The target was a thioredoxin family protein from a Nitrospirota bacterium.

Target sequence: MAEEIVWGKSLRSALEQARTGNKLVLVAFLSRECEACIKMNKCTLITESVREYIKKYFVPVKYESGKDSDQFMRFGVTEKPAVIVFDSAGNEILRKIGYFEPGIFIEKLEKARKKAAHKAVRQ

Starting minibinder: SAAEDFEARKVMDQLSERQEQEIAALRRKLKANGSLSPEEEAELARTEAENDELDDMTLAEFKVYKARNGLSAQ

Here is the predicted structure of the unmutated complex.
């Protein structure tokens, strides 16, 4: 069984871990009050398939509305929930706003991995 | 400018979210009903293609797209 997601608190630290581990970084922008965010946590992020996929390929980071308002502003995130995927060099690969069911969310993460792999070959 | 970048990002995010919601609704209908109408199939394919193209745009490219299509933030 995959363990619960252990969210990092900073993109900078996550990028260093991603570089070392040959992973991407998944940044989630969430709120405890937003209904869609609650649904994302309770219906998608809790699922074994999503947790296992994230653990295998990503270093996860969570920014919380209010507490991390500077990071929401920094990345231009005005709607919640949101996710942004970065490669280990800090390049934004994919950005998605809103709730996604588990299967669809995995499809988006897979697309991000394919985009990142394509970009790395060209470098 | 920073103001133009912020507005373009917001419009881009809103458009992507709307497209994803439309895709999800049609996929749920397909799963529940086993089929979609020809019009719904065409809409799903078109919206998926548009969303894929949007995912591959840089912000600079999206600014051009935004201007061409008269888009603004909600």
């Amino acid at each position: 069984m995959a363990e619960e997601i252990v969210w990092g608190k900073s993109l900078r630290s996550a990028l260093e871990q991603a570089r070392t581990g040959n992973k991407l970084v998944l940044v989630a922008f969430l709120s405890r009050e937003c209904e869609a965010c609650i649904k994302m946590n309770k219906c998608t992020l809790i699922t074994e398939s999503v947790r296992e996929y994230i653990k295998k390929y990503f270093v996860p980071v969570k920014y919380e509305s209010g507490k991390d308002s500077d990071q929401f502003m920094r990345f231009g995130v005005t709607e919640k929930p949101a996710v942004i995927v970065f490669d280990s060099a800090g390049n934004e690969i994919l950005r998605k706003i809103g709730y996604f069911e588990p299967g669809i969310f995995i499809e988006k993460l897979e697309k991000a991995r394919k985009k990142a792999a394509h970009k790395a070959v060209r470098q | 400018s920073a103001a133009e970048d912020f507005e373009a990002r917001k419009v881009m995010d809103q458009l992507s979210e709307r497209q994803e919601q439309e895709i999800a609704a049609l996929r749920r209908k397909l799963k529940a009903n086993g089929s979609l109408s020809p019009e719904e199939e065409a809409e799903l394919a078109r919206t998926e293609a548009e969303n894929d193209e949007l995912d591959d745009m840089t912000l600079a490219e999206f600014k051009v797209y935004k201007a061409r299509n008269g888009l603004s933030a909600q």

All structures and changes in binding described here came from prediction, not measurement.

The first mutant was Phe6Tyr + Arg27Lys, in the binder's first helix. Phe6 had grazed the target's Thr78, and Arg27 had formed a salt bridge with its Glu107. Predicted binding was about the same, so the starting design remained the parent, the best design so far and the basis for the next mutant. Tyr6 rested against Thr78 and Lys27 kept the bridge, although binder Arg9 lost its own to target Glu92. Preserving the ring and the positive charge probably made these mild changes.

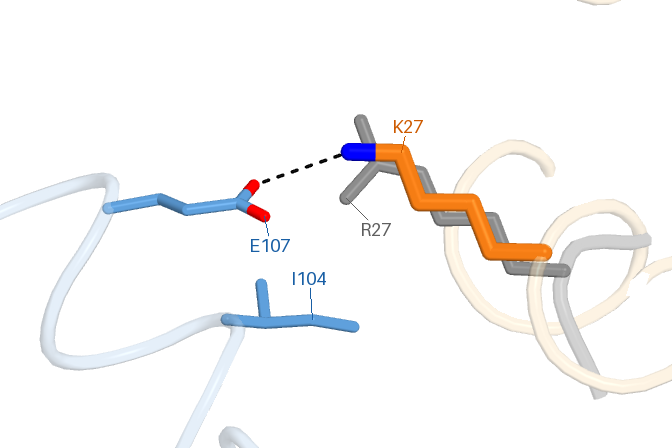
Arg27Lys near Ile104 and Glu107, with the old side chain in gray, the new one in orange and target residues in blue. Throughout, dashed lines are the polar contacts of just the one model drawn; the discussion ignores those that don't recur across predictions.

Asp55Gln altered the second helix, where Asp55 had lain against the target's Leu94 and Lys111, formed salt bridges with Lys96 and Lys111, and made a backbone hydrogen bond to Lys115. The modelled interface deteriorated sharply, and the substitution was dropped. The binder could no longer be placed reliably. Glutamine is both longer and uncharged, and either difference could matter among these lysines.

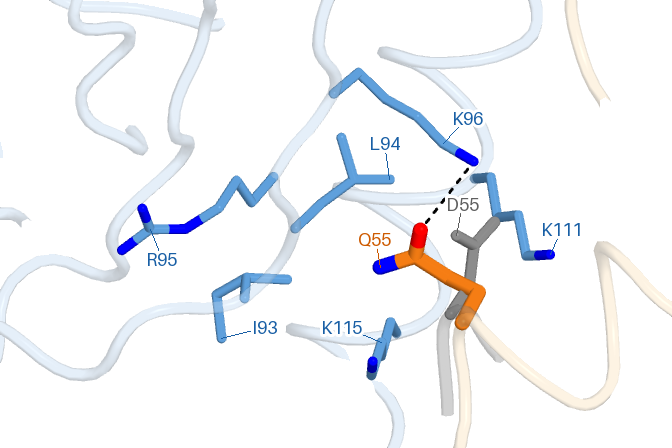
Asp55Gln with target residues including Leu94, Lys96, Lys111 and Lys115.

Arg9Gln + Arg27Lys came next. Arg9 had paired with the target's Glu92 while lying against the like-charged Arg95, and Arg27 had paired with Glu107. Predicted binding hardly moved, and the parent stayed. Gln9 still touched Arg95, Lys27 held its bridge, and binder Phe6 reached target Gly76. Losing an attraction and a repulsion together may have evened out.

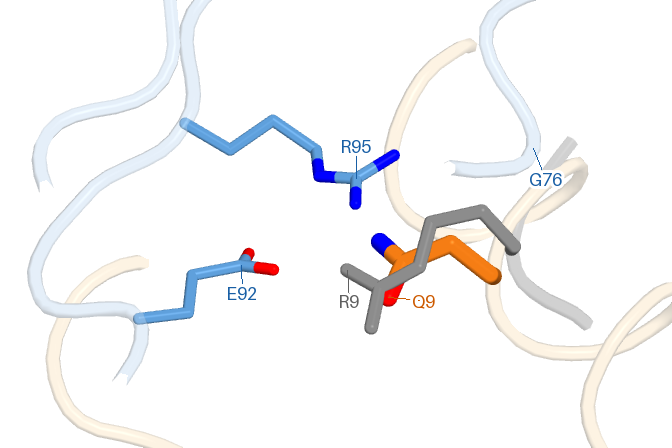
Arg9Gln beside the target's Gly76, Glu92 and Arg95.

Met12His replaced a first-helix residue that had no consistent contact with the target. The modelled interface improved greatly, and this mutant became the parent. His12 settled against the target's Arg95, while binder Phe6 gained Met73 and Gly76, and binder Arg9 also reached Gly76. Arg9 gave up its bridge to Glu92, and binder Glu20 fitted less closely against Lys96. A compact, polar ring can lie well against an arginine, and it may have helped seat this end of the helix.

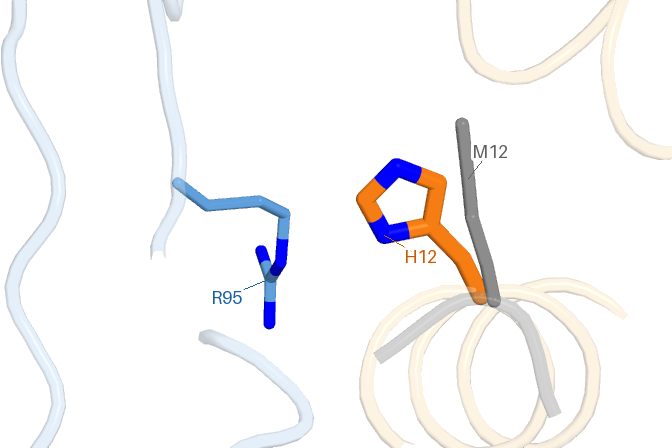
Met12His next to the target's Arg95.

Further along that helix, Glu17Ile + Glu20Arg changed a residue touching the target's Ile97 and another that bridged to Lys96 and Lys108 while resting on Phe100. Predicted binding was much weaker, and neither was kept. No dependable binding arrangement emerged. An arginine facing the target's lysines would be expected to repel them, though Ile17 may have contributed too.

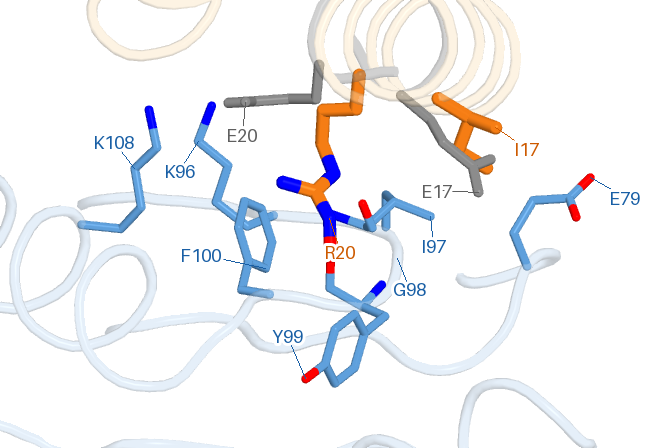
Glu17Ile + Glu20Arg with target residues including Lys96, Ile97, Phe100 and Lys108.

In Phe6Tyr + Asp55Glu, the original ring had contacted the target's Met73, Gly76 and Thr78, and the aspartate had sat among Leu94, Lys96, Lys111 and Lys115. The modelled interface deteriorated badly, leaving the parent in place. Tyr6 retained only Gly76. Glu55 kept the aspartate's partners and added a bridge to Lys108, and binder Ser16 gained a hydrogen bond to Lys96. The poorer fit of the ring was one possible cause, but extra polar contacts were evidently no guarantee of a better design.

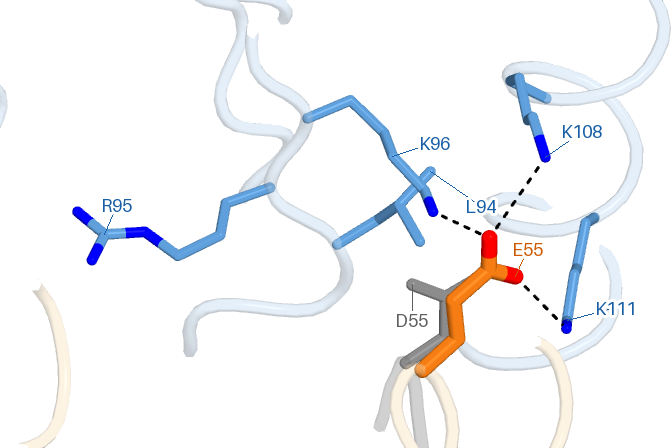
Asp55Glu among the target's Leu94, Lys96, Lys108 and Lys111.

Asn51Leu + Asp55Glu involved second-helix neighbours that had both engaged the target's Lys96, Asn51 by a hydrogen bond and Asp55 by a salt bridge. The pair was discarded after predicted binding came out far weaker. Leu51 only brushed Lys96 and Lys108, while Glu55 again added Lys108. Leucine's side chain cannot hydrogen-bond, which offered one explanation, but the longer acid was also suspect.

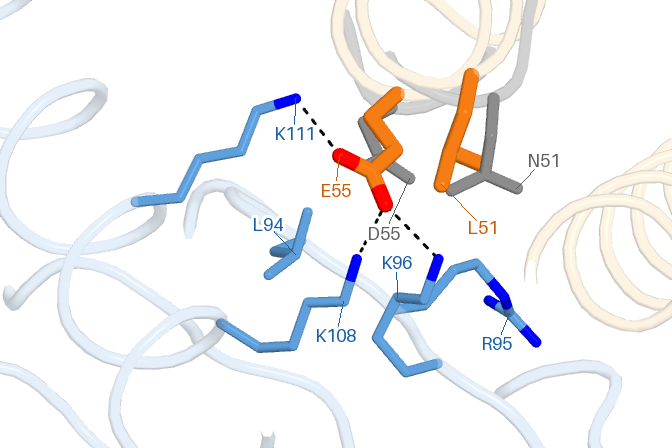
Asn51Leu + Asp55Glu near the target's Leu94, Lys96, Lys108 and Lys111.

Back in the first helix, Gln14Trp + Glu20Asp replaced a glutamine that skimmed the target's Glu79 and the glutamate that met Lys96, Lys108 and Phe100. Predicted binding was weaker, so the parent was retained. Trp14 found no lasting partner, and Asp20 preserved the glutamate's contacts. Elsewhere, some hydrogen bonds formed, but binder Phe6 left Met73 and binder Arg9 left Gly76 and Arg95. The shorter acid may have tugged the helix out of position, though its effect could not be separated from the tryptophan's.

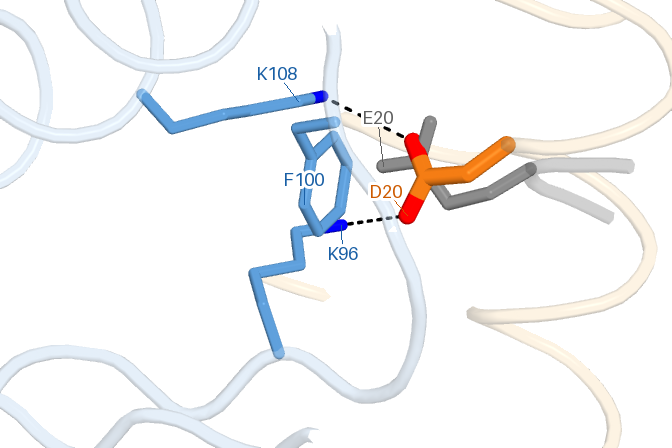
Glu20Asp with the target's Lys96, Phe100 and Lys108.

Lys10Gly removed a side chain that had leaned on Thr78 in a target loop. The modelled interface deteriorated, and the substitution was set aside. Gly10 made no regular contact. Besides giving up that packing, glycine tends to destabilize helices, so the cost may have been twofold.

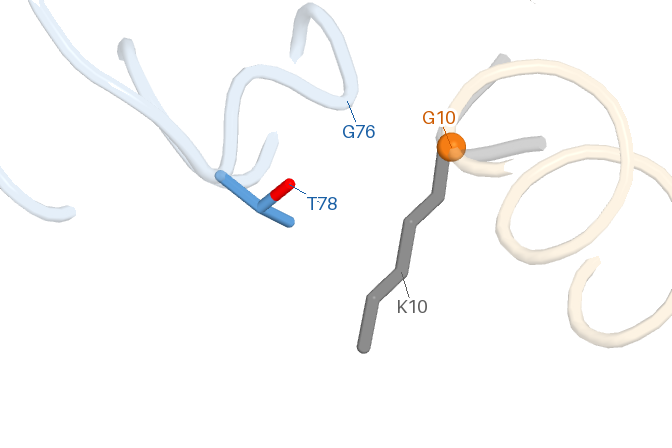
Lys10Gly beside the target's Gly76 and Thr78.

Asp13Lys + Glu17Gln changed residues that had both touched the target's Ile97, with Asp13 also forming a salt bridge to Arg95. Predicted binding fell a long way, and the parent stood. The binder shifted on the target: Lys13 paired with Glu79, and Gln17 hydrogen-bonded to the backbone of Ile97. Despite other new contacts, binder Phe6 and Arg9 came away from Gly76, and Phe6 from Met73. Reversing the charge beside Arg95 plausibly drove the move.

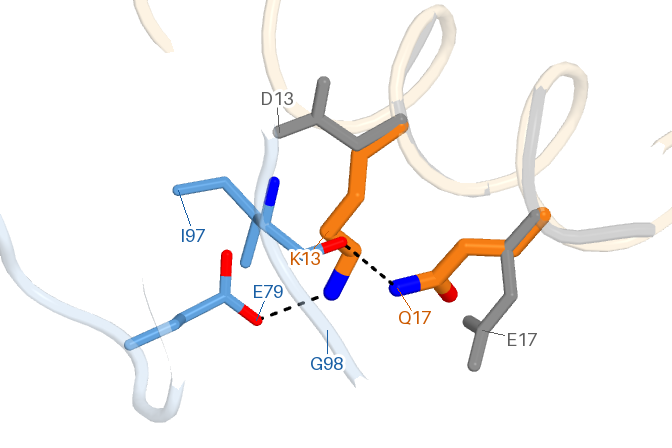
Asp13Lys + Glu17Gln near the target's Glu79, Ile97 and Gly98, with the old binder overlaid on the new pose.

Arg9Lys + Asp55Glu kept the charge at each position. Arg9 had touched the target's Gly76 and Arg95, and Asp55 had bridged Lys96 and Lys111 beside Leu94. The modelled interface deteriorated steeply, and the mutant was not pursued. Lys9 lost Gly76, and Glu55 traded Lys111 for Lys108. Glu55 had now fared badly alongside three different substitutions. It was never tested alone, but the pattern suggested that this site needed aspartate's shorter reach.

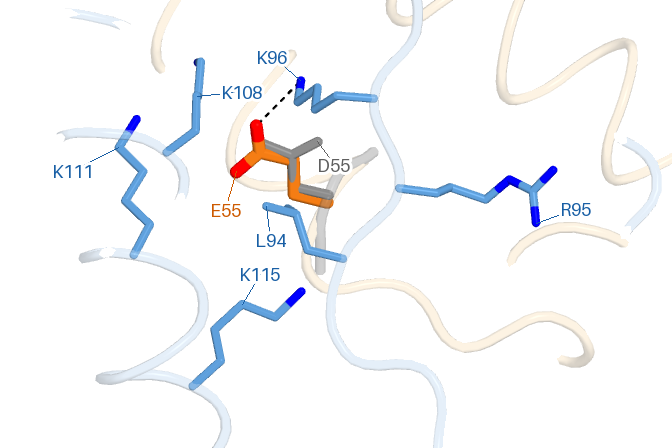
Asp55Glu with target residues including Leu94, Lys96, Lys108, Lys111 and Lys115.

Glu48Gln + Thr58Asp altered one residue in the second helix and one in a binder loop, neither in regular contact with the target. Predicted binding was stronger, and the mutant took over as parent. The new side chains made no lasting target contacts either, so contacts did not explain the gain. Moving a negative charge might have suited the binder's fold or the target's lysines, but neither substitution could be credited individually.

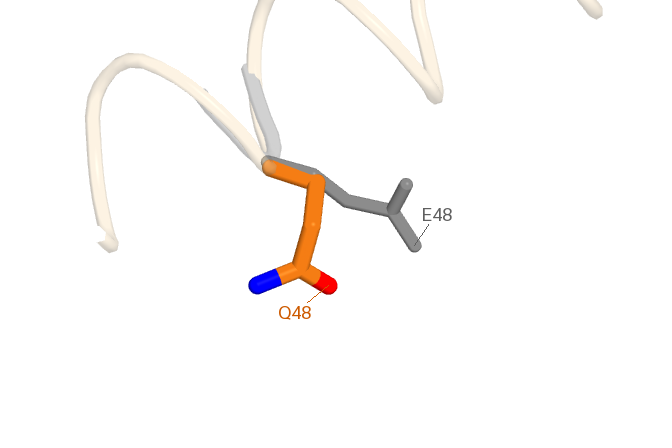
Glu48Gln, with no target residue near enough to be shown.

His12Trp + Asn51Tyr put large aromatic groups where histidine had lain against the target's Arg95 and asparagine had hydrogen-bonded to Lys96. Predicted binding was far weaker, and both were rejected. The prediction did not settle on a trustworthy complex. Either ring might have been too bulky for its place along the target's strand.

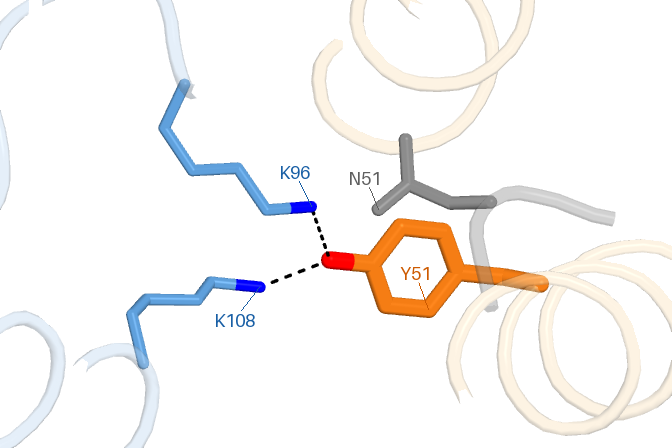
Asn51Tyr near the target's Lys96 and Lys108.

Ala2Glu + His12Tyr combined a position at the binder's tip, which had no stable target contact, with the histidine beside target Arg95. The modelled interface deteriorated markedly, and the parent was unchanged. Glu2 found no partner and Tyr12 still lay against Arg95, so the contacts gave no clear reason. Together with the methionine and tryptophan results, this hinted that histidine's size and polarity mattered, although Glu2 could not be cleared.

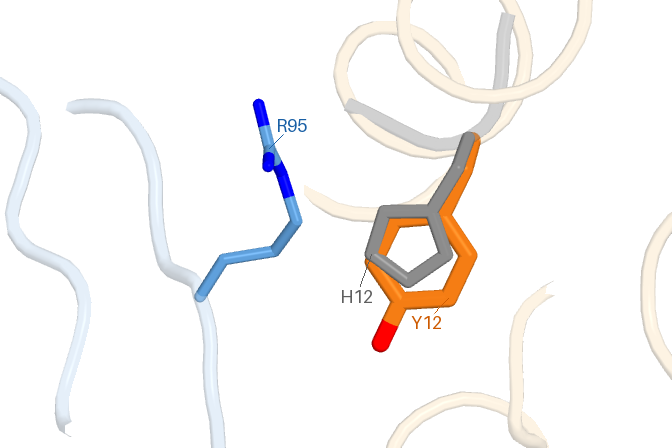
His12Tyr next to the target's Arg95.

With Lys10Asn + Glu20Leu, the binder gave up the lysine resting on target Thr78 and the glutamate that met Lys96, Lys108 and Phe100. Predicted binding weakened drastically, so neither carried forward. The binder's position became uncertain. Leucine might suit Phe100, but it cannot form salt bridges with the lysines, and the shorter Asn10 may have added to the loss.

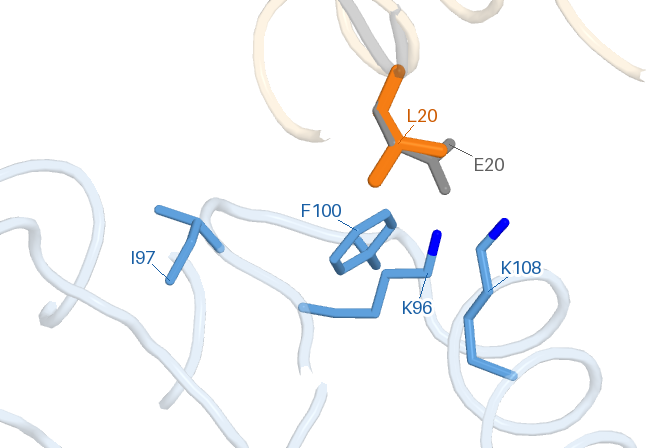
Glu20Leu overlaid on the earlier design's pose, with the target's Lys96, Ile97, Phe100 and Lys108.

Arg9Trp replaced the arginine lying against the target's Gly76 and Arg95. The modelled interface deteriorated severely, and the arginine stayed. No reliable docking was found, even though a like-charge pairing had been removed. Since glutamine had been tolerated here in an earlier parent, the rigid bulk of tryptophan seemed a likelier cause than the missing charge.

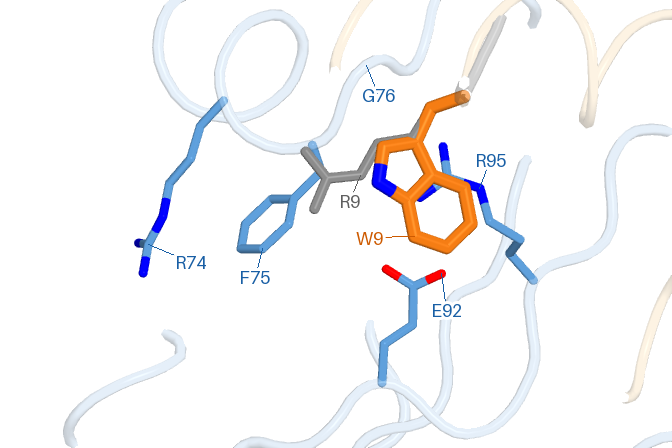
Arg9Trp overlaid on the earlier design's pose, with target residues including Gly76, Glu92 and Arg95.

Lys10Tyr + Asp13Asn changed residues one helical turn apart. Lys10 had touched the target's Thr78, and Asp13 had met Ile97 and paired with Arg95. Much weaker predicted binding ruled the mutant out. It had no well-defined position on the target. Asparagine is close to aspartate in shape but neutral, which pointed to the lost salt bridge, though Tyr10 could also have crowded the target's loop.

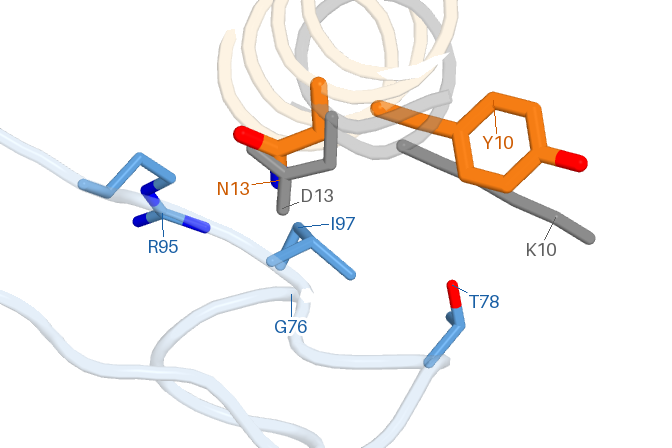
Lys10Tyr + Asp13Asn among the target's Gly76, Thr78, Arg95 and Ile97.

Asp13Ser changed that aspartate alone, at its station between the target's Arg95 and Ile97. Predicted binding was again far weaker, and the parent was kept. Ser13 still touched Ile97, but it lost Arg95, as did binder Arg9 and His12. Gains elsewhere, including a bridge from binder Asp56 to target Lys115, did not compensate. In keeping with the lysine and asparagine mutants, the negative charge appeared to hold Arg95 against this whole stretch of helix.

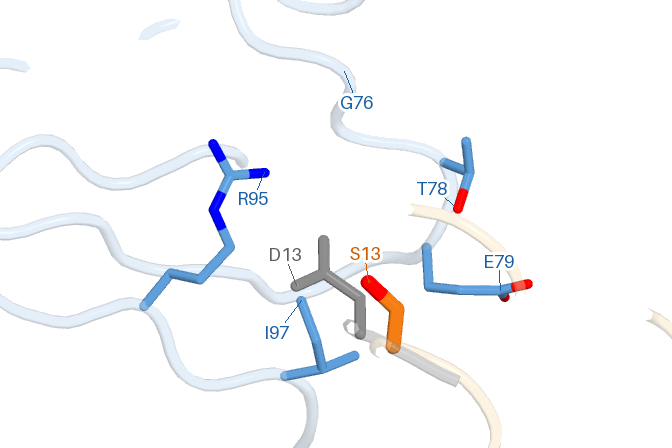
Asp13Ser with target residues including Thr78, Glu79, Arg95 and Ile97.

Arg27Gly + Asp52Pro affected both helices. Arg27 had only glanced off the target's Ile104, while Asp52 had formed a salt bridge with Lys111. The modelled interface deteriorated heavily, and the pair was abandoned. No credible bound structure resulted. Glycine loosens helices, and proline interrupts their backbone hydrogen bonding, so damage to the fold may have compounded the loss of the acid.

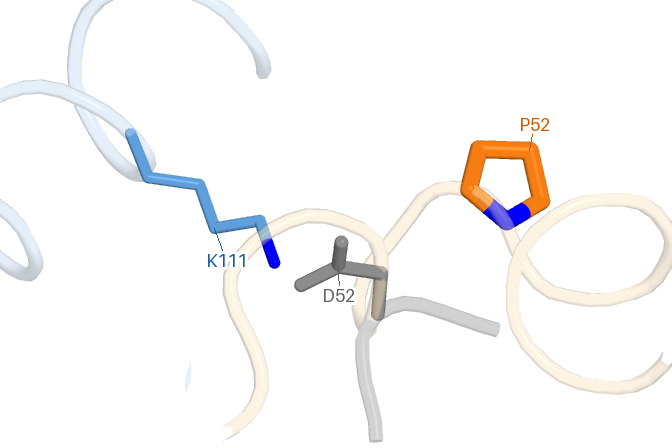
Asp52Pro overlaid on the earlier design's pose, beside the target's Lys111.

The best design overall carried Met12His + Glu48Gln + Thr58Asp. Its predicted binding was much stronger than the starting design's, and its interface was modelled with confidence.

Final minibinder: SAAEDFEARKVHDQLSERQEQEIAALRRKLKANGSLSPEEEAELARTQAENDELDDMDLAEFKVYKARNGLSAQ

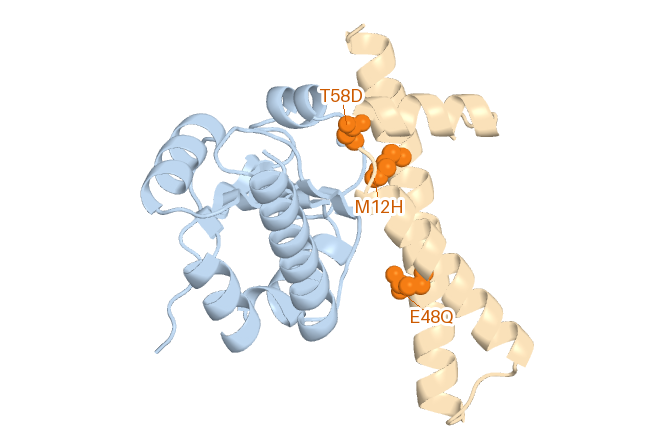
The final complex, with the target in pale blue, the binder in pale orange and the side chains that differ from the start as orange spheres.

Against this target, the predictions favored well-placed acids facing a positively charged surface. The clearest cases were the binder's Asp13, paired with target Arg95, and Asp55, set among Leu94, Lys96 and Lys111, where even glutamate appeared unsuitable. Binder Glu20, meeting Lys96, Lys108 and Phe100, also looked worth preserving, as did Asp52 at Lys111 and the hydrogen bond from Asn51 to Lys96, though these were only changed in pairs.

The predictions also favored close packing along the first helix: histidine at 12 against target Arg95, phenylalanine at 6 against Met73, Gly76 and Thr78, a flexible side chain at 9, lysine at 10 on Thr78, and Glu17 on Ile97. Away from the contact surface, Gln48 and Asp58 were preferred as a pair. They argued against neutralizing or reversing the key acids, putting large aromatics at 9, 12 or 51, and placing glycine or proline in the helices. Additional salt bridges did not make up for disturbing this fit.